# Gripping an Exposed Loop on a YceI-like Protein

How can a pair of helices hold on to a surface made largely of loops? This site, on a lipid/polyisoprenoid-binding YceI-like domain-containing protein from Pseudomonadota, mixes oily side chains with acidic groups and exposed backbone. A binder must cover the former without leaving the latter short of polar partners.

Target sequence: MKKLIFTAAVAVASTAVLADDYSIDLAHSSVHFTAGHLGFSKTIGRFNEFEGQFSDTAGSESVSITIQADSIDSNHTDRDKHLRSPDFFDVKQYPTITFTSTEFTGDTLTGELTMHGQTNTVTLDVNVIGEGEDPWGGYRKGYEATGTLVRSEWGIDYFLPGVPDEVELEIQIEGIRQ

Starting minibinder, 72 residues: SAIVRRIYRETLEELAEKYRGEFVSFERRLGEAWGNGGDEERVAEINVELRALQRKTKVIKNPRMPEALAAQ

This is the structural model for those sequences.
């Protein structure tokens, strides 16, 4: 009873205060990364499980995202096992990757990225892709975010320099207005 | 400190070229170990060699280096 009442109170408060809040639609969103491989090519990977919300309220724009680190997918089963291991993401110890915005103005999104137990500020380039009414009676808004991370800043330095320090991000976020 | 970070990046690129053969070998050996049901002991042995090379070449960032260089 108390847990259900507490949860309902939080949900009501959220919807009553934040008219321009969007819940991320995982089915139409993606978090991709690209890393060099031994100088021969680039490997693309993604995280398949994440959730979050954003607000486009003028003057108080925000983004909050939680990624399940064990959802990493490079289309190679043994590589994904290695990426989950203590050599890379160590997902048993650090099950989530989180981003919380601190500034979201114009074409720039700045926030705190916590990954592998370490938190650093990152800045991403952001573009509105589009927005409008959807076929299901809702309203949607989409963003593209791009940037570069230096993975050793989060202590993920295995296989340097064979896999470079810089990792390119390409992120698509489609949200449903609440 | 922007100059120091650029030099560090360029150094990593040079080392990547210089040691490409060694990292190709590490990857083959790790692939065999992971393909054998995740042979953790063999992976650990290979990692000892790999980490020793990273430390010898200073590709692993010194925790105190950014503090000392930031004083410039």

Both binder helices meet the target loop from D157 to G162, and helix 1 also reaches target H37 to F40. All structures and binding outcomes here are computed, not measured. Each trial mutates the running best, initially the starting binder, and only improvements are carried forward.

## 1. R20->W + E27->T

What happens with R20->W + E27->T in helix 1? Predicted binding is far weaker. R20 had hydrogen-bonded to the target's L38 backbone and rested against its F40, while E27 bonded to target H37. The variant has no reliable placement, perhaps because neither replacement reproduces those polar links.

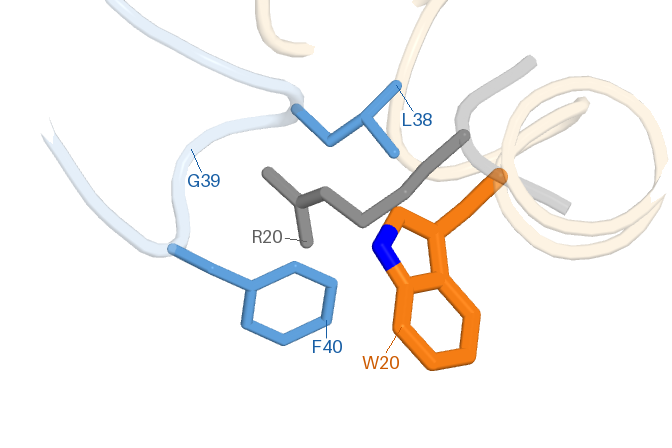
R20->W near target L38, G39 and F40, with the old side chain gray, the new one orange and target residues blue. These views use one predicted model apiece and draw its polar contacts as dashes; the text goes by what most predictions agree on, which may be fewer bonds.

## 2. F23->V + F26->V

How does helix 1 respond to F23->V + F26->V? The pair is predicted to be strongly deleterious. F23 had covered target F159 through G162, with F26 also against target F159. The modelled complex becomes uncertain, suggesting that valine, though hydrophobic, is too short to replace these rings.

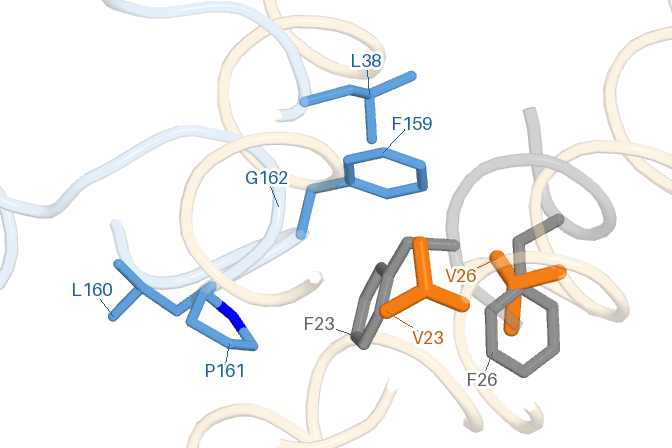
F23->V + F26->V on the earlier pose, with target L38 and F159 through G162.

## 3. F23->I + E27->L

What about F23->I + E27->L? This is expected to be a much weaker binder, with no dependable pose. Helix 1 gives up both its broad ring against the target loop and its hydrogen bond to target H37. Either loss could be responsible.

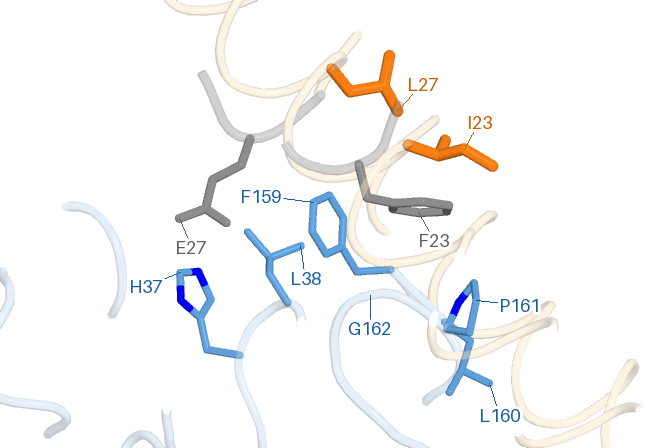
F23->I + E27->L on the earlier pose, with target H37, L38 and F159 through G162.

## 4. E27->W + W34->K

What follows from E27->W + W34->K, both in helix 1? The result is far inferior by the score. W27 lies against target H37, L38 and F159 but lacks the H37 hydrogen bond. W34 had covered target K81, H82 and S85 and bonded to H82, which K34 only grazes. The new ring apparently cannot repay these losses.

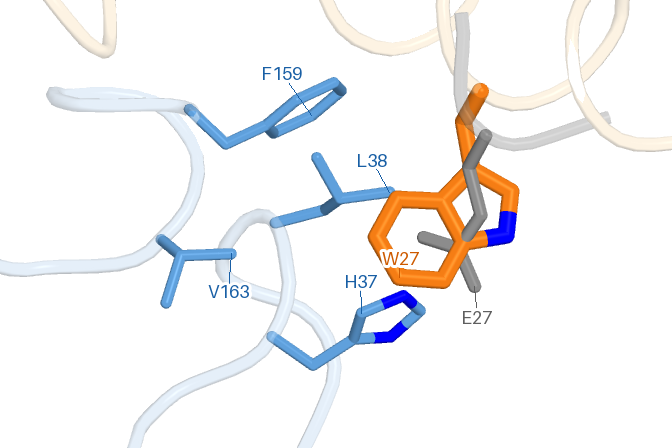
E27->W with target H37, L38, F159 and V163.

## 5. F23->V + Q54->V

How does F23->V + Q54->V, one mutation per helix, fare? Predicted binding is much weaker, and no convincing complex emerges. Besides the F23 ring, the binder loses the amide that bonded to the backbone of target D157 and L160, a job valine's side chain cannot do.

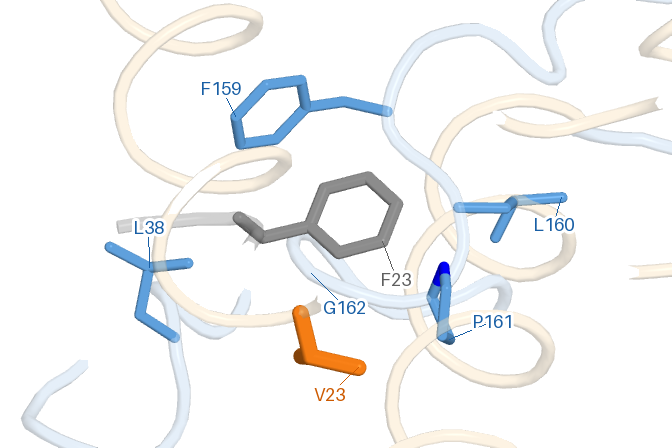
F23->V on the earlier pose, with target L38 and F159 through G162.

## 6. F26->W + R51->G

What does F26->W + R51->G do? It is predicted to be highly deleterious. F26 had touched target F159, while R51 in helix 2 paired with target D157 and leaned on its neighbor Y158. With no trustworthy new pose, crowding, a lost salt bridge and a loosened helix all remain possible causes.

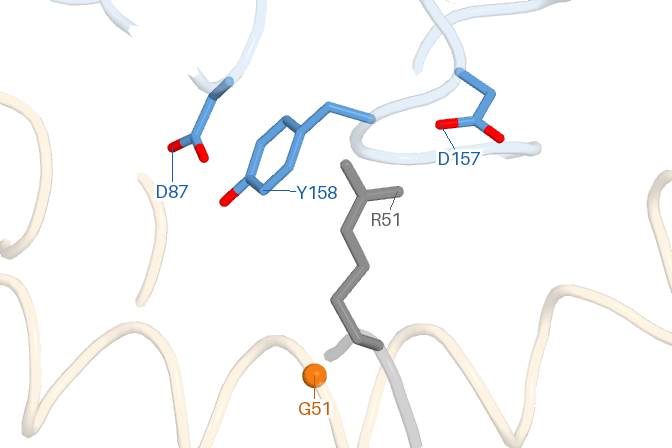
R51->G with target D87, D157 and Y158.

## 7. V59->I + I60->H

And V59->I + I60->H, farther along helix 2? The pair is predicted to be about neutral. V59 had touched target L160 and P161, and I60 had brushed target D157, whereas neither replacement holds a steady contact. New links from binder Y8 to target D165 and binder L12 to target P161 may compensate. The running best is unchanged.

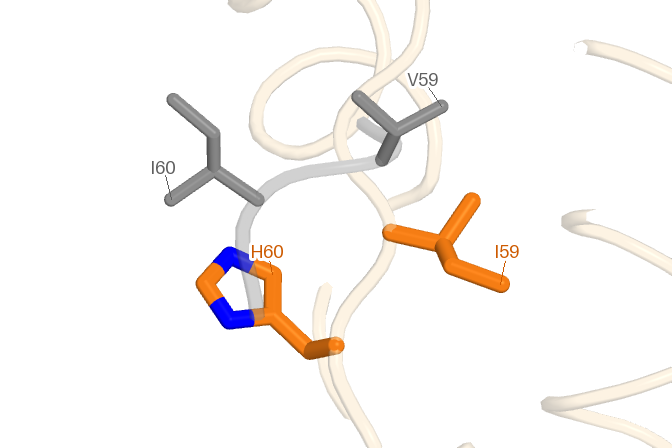
V59->I + I60->H, with the old binder overlaid on the new pose and no target residue close enough to draw.

## 8. A16->Q + R64->M

What comes of A16->Q + R64->M? Predicted binding is stronger, making this the running best. In helix 1, A16 had touched only target P161. Q16 also reaches target L38 and hydrogen-bonds to the backbone of target G39, P161 and G162, while binder Y8 gains a bond to target D165. Position 64 has no lasting contact either way, so an amide satisfying exposed backbone is the likelier explanation, though it is not tested alone.

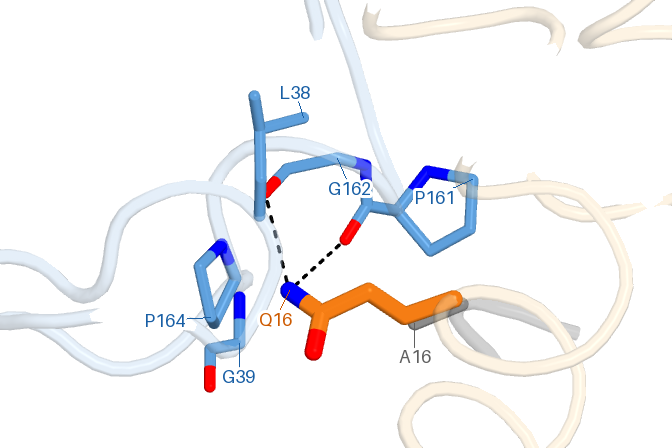
A16->Q with target L38, G39, P161, G162 and P164.

## 9. Y8->H + E27->D

Where does Y8->H + E27->D in helix 1 lead? It is superior by the score and becomes the running best. H8 preserves the hydrogen bond to target D165. D27 keeps the bond to target H37, while its packing moves from that histidine to target L38 and F159. The shorter acid may fit more neatly, but either mutation could supply the gain.

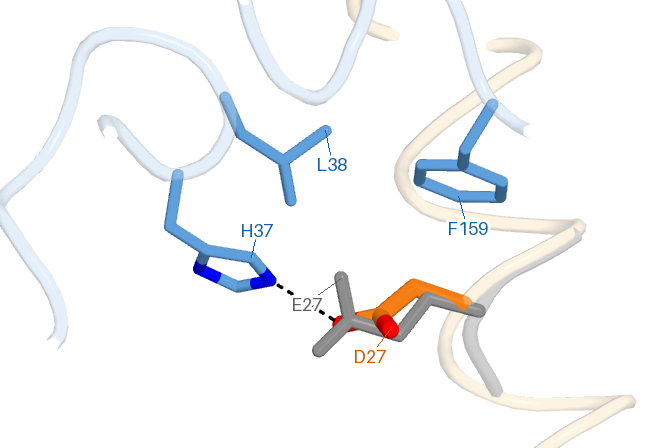
E27->D with target H37, L38 and F159.

## 10. Q16->T + F23->N

How does helix 1 take Q16->T + F23->N? Predicted binding is far weaker, and the binder's placement is unresolved. Threonine probably cannot reach the backbone of target P161 and G162 as Q16 did, and asparagine offers a small polar group where F23 covered a hydrophobic stretch.

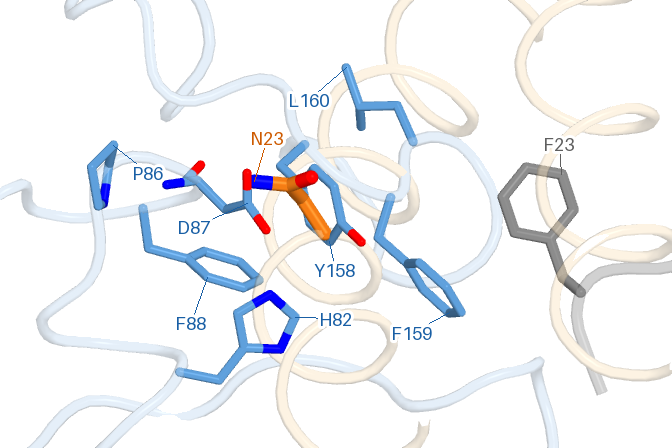
F23->N on the earlier pose, with target H82, P86, D87, F88, Y158, F159 and L160.

## 11. G35->S + V59->K

What should we expect of G35->S + V59->K? It is far inferior by the score. S35 in helix 1 skims target D78, as glycine did, while K59 drops valine's contact with target L160. Binder R5 also loses target V150 and E153, and binder L12 loses target P161. Charge at position 59 may be unwelcome, although serine could share the blame.

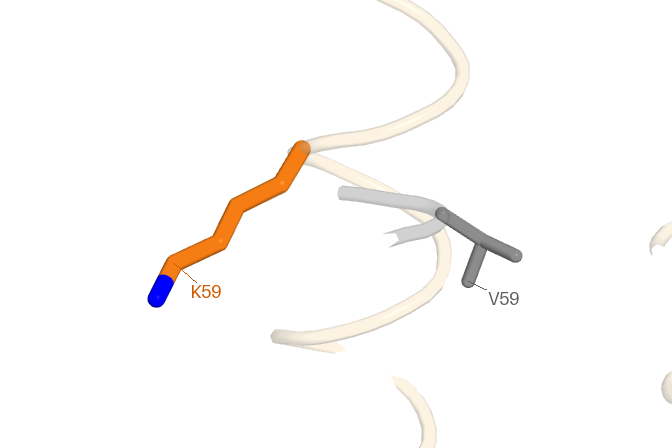
V59->K, with the old binder overlaid on the new pose and no target residue close enough to draw.

## 12. R20->F + W34->T

What is the effect of R20->F + W34->T? The variant is expected to be a much weaker binder. F20 sits against target L38 and F40 but cannot make arginine's backbone hydrogen bond. T34 leaves the patch around target H82 and merely brushes target D78. Helix 1 again loses polar links along with its tryptophan, a plausible cause.

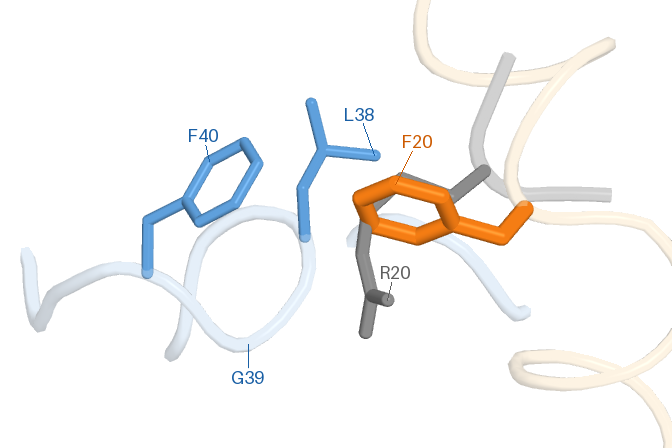
R20->F with target L38, G39 and F40.

## 13. Q16->M + V59->E

How about Q16->M + V59->E? The pair is predicted to be strongly deleterious. M16 still meets target L38 and P161, but without glutamine's hydrogen bonds, and E59 loses target L160. Packing alone may be insufficient at position 16, or charge may be costly at 59.

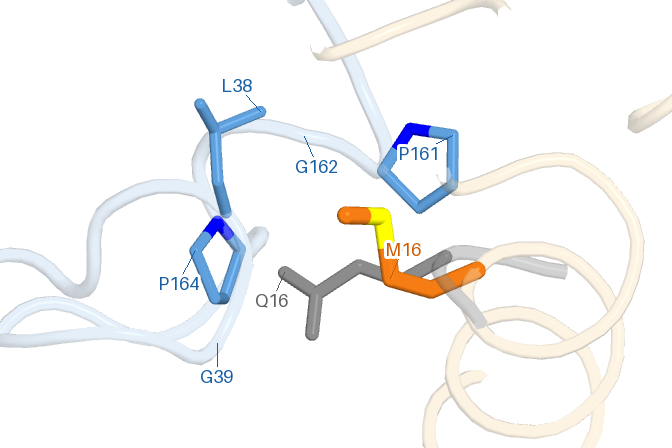
Q16->M with target L38, G39, P161, G162 and P164.

## 14. L12->R + L30->A

What if helix 1 receives L12->R + L30->A? Predicted binding is much weaker, with no credible pose. L12 had rested on target P161 and D165, and L30 on target Y158 and F159. Alanine probably leaves those rings less covered, and nearby acids evidently do not let arginine rescue the pair.

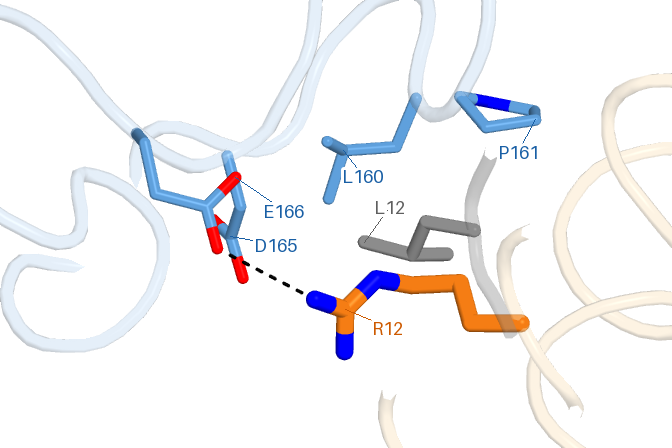
L12->R with target L160, P161, D165 and E166.

## 15. G21->P + E41->A

How does G21->P + E41->A, one mutation per helix, turn out? It is predicted to be beneficial and becomes the running best. Neither position steadily touches the target before or after, and binder R5 and L12 lose the same contacts as in trial 11. The contacts do not explain this gain.

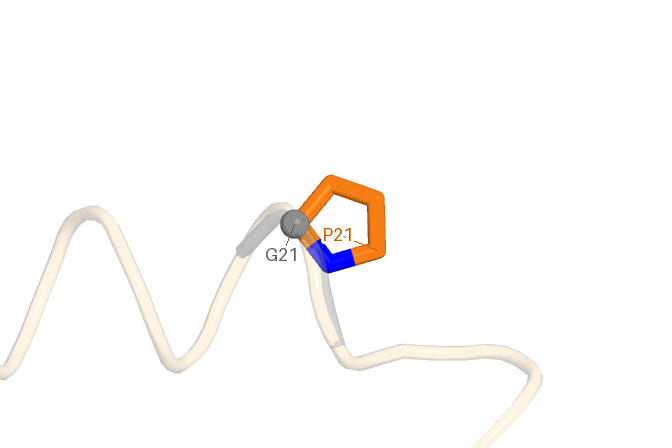
G21->P, with no target residue close enough to draw.

## 16. L15->W + G35->K

What does L15->W + G35->K bring to helix 1? Predicted binding is weaker. W15 extends leucine's contact with target P161 to target L38 and G162, while K35 still only skims target D78. The binder shifts, gaining helix 2 contacts but breaking the links from its H8 and R9 to target D165 and E166. Added bulk may displace those polar pairs.

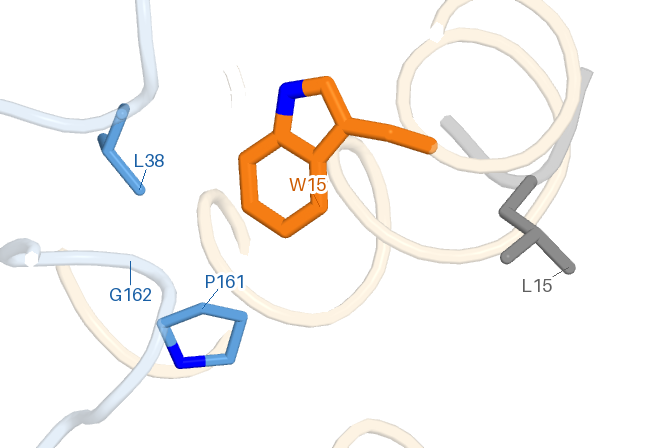
L15->W with target L38, P161 and G162, the old binder overlaid on the new pose.

## 17. N47->G + I60->Y

What happens to helix 2 with N47->G + I60->Y? The design is far inferior by the score and cannot be placed reliably. N47 had hydrogen-bonded to target D87 and Y158, and I60 lay against target D157. Glycine removes that amide and may loosen the helix, while tyrosine's part is unclear.

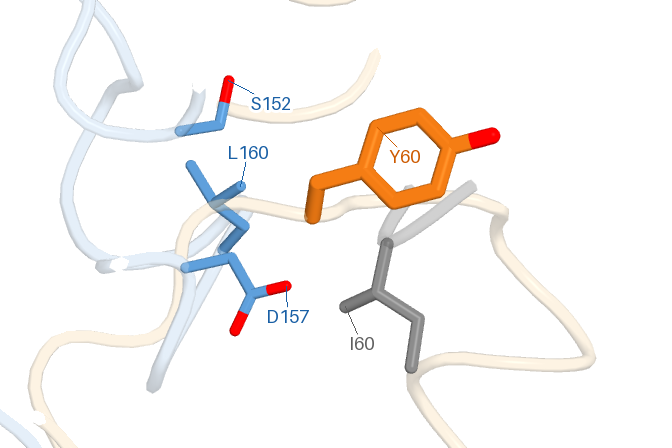
I60->Y on the earlier pose, with target S152, D157 and L160.

## 18. T57->V + P66->A

What about T57->V + P66->A in helix 2? This is expected to be a stronger binder and becomes the running best. T57 had no steady partner, whereas V57 meets target P161, and binder Q54 gains target F159. A methyl in place of a hydroxyl plausibly suits the proline ring, although A66, off the interface like P66, could help the helix. A few contacts lapse, including binder V59 with target L160.

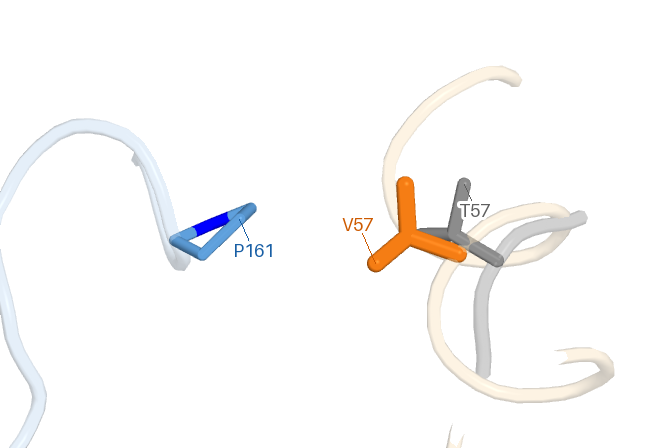
T57->V with target P161.

## What does this target want?

The overall best design comes from trial 18. It is far superior to the start by the score, has a confidently predicted interface, and carries Y8->H + A16->Q + G21->P + E27->D + E41->A + T57->V + R64->M + P66->A.

Final sequence: SAIVRRIHRETLEELQEKYRPEFVSFDRRLGEAWGNGGDEARVAEINVELRALQRKVKVIKNPMMAEALAAQ

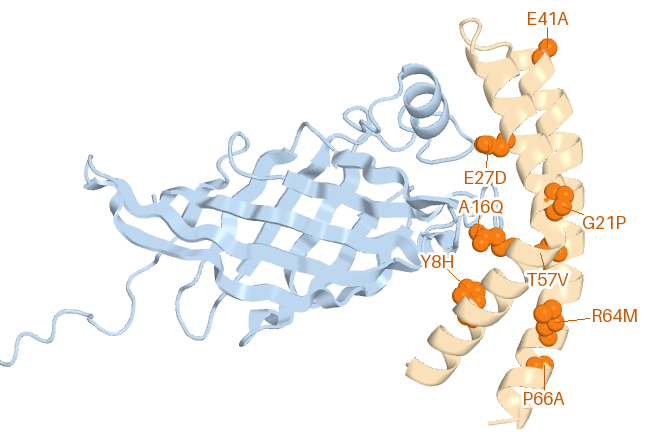
The whole final complex, with the target pale blue, the binder pale orange and side chains that differ from the start as orange spheres.

The predictions favor a hydrophobic cover for target Y158 through P161: aromatic rings at binder positions 23 and 26, leucines at 12, 30 and 50, and valine at 57. On the flanks, binder V24 meets target F40, and the large W34 ring both covers and hydrogen-bonds to target H82.

They also favor polar side chains of suitable reach around that cover. Binder Q16, R20 and Q54 bond to target backbone, D27 to target H37, and N47 to target D87 and Y158. Binder H8, R9 and R51 answer the target acids D165, E166 and D157, respectively.

Because mutations come in pairs, these individual preferences are inferences. Still, the predictions argue against shrinking binder F23 or W34, trading hydrogen-bonding groups for hydrophobic bulk, putting glycine at helix 2 contacts, or placing a charge at position 59.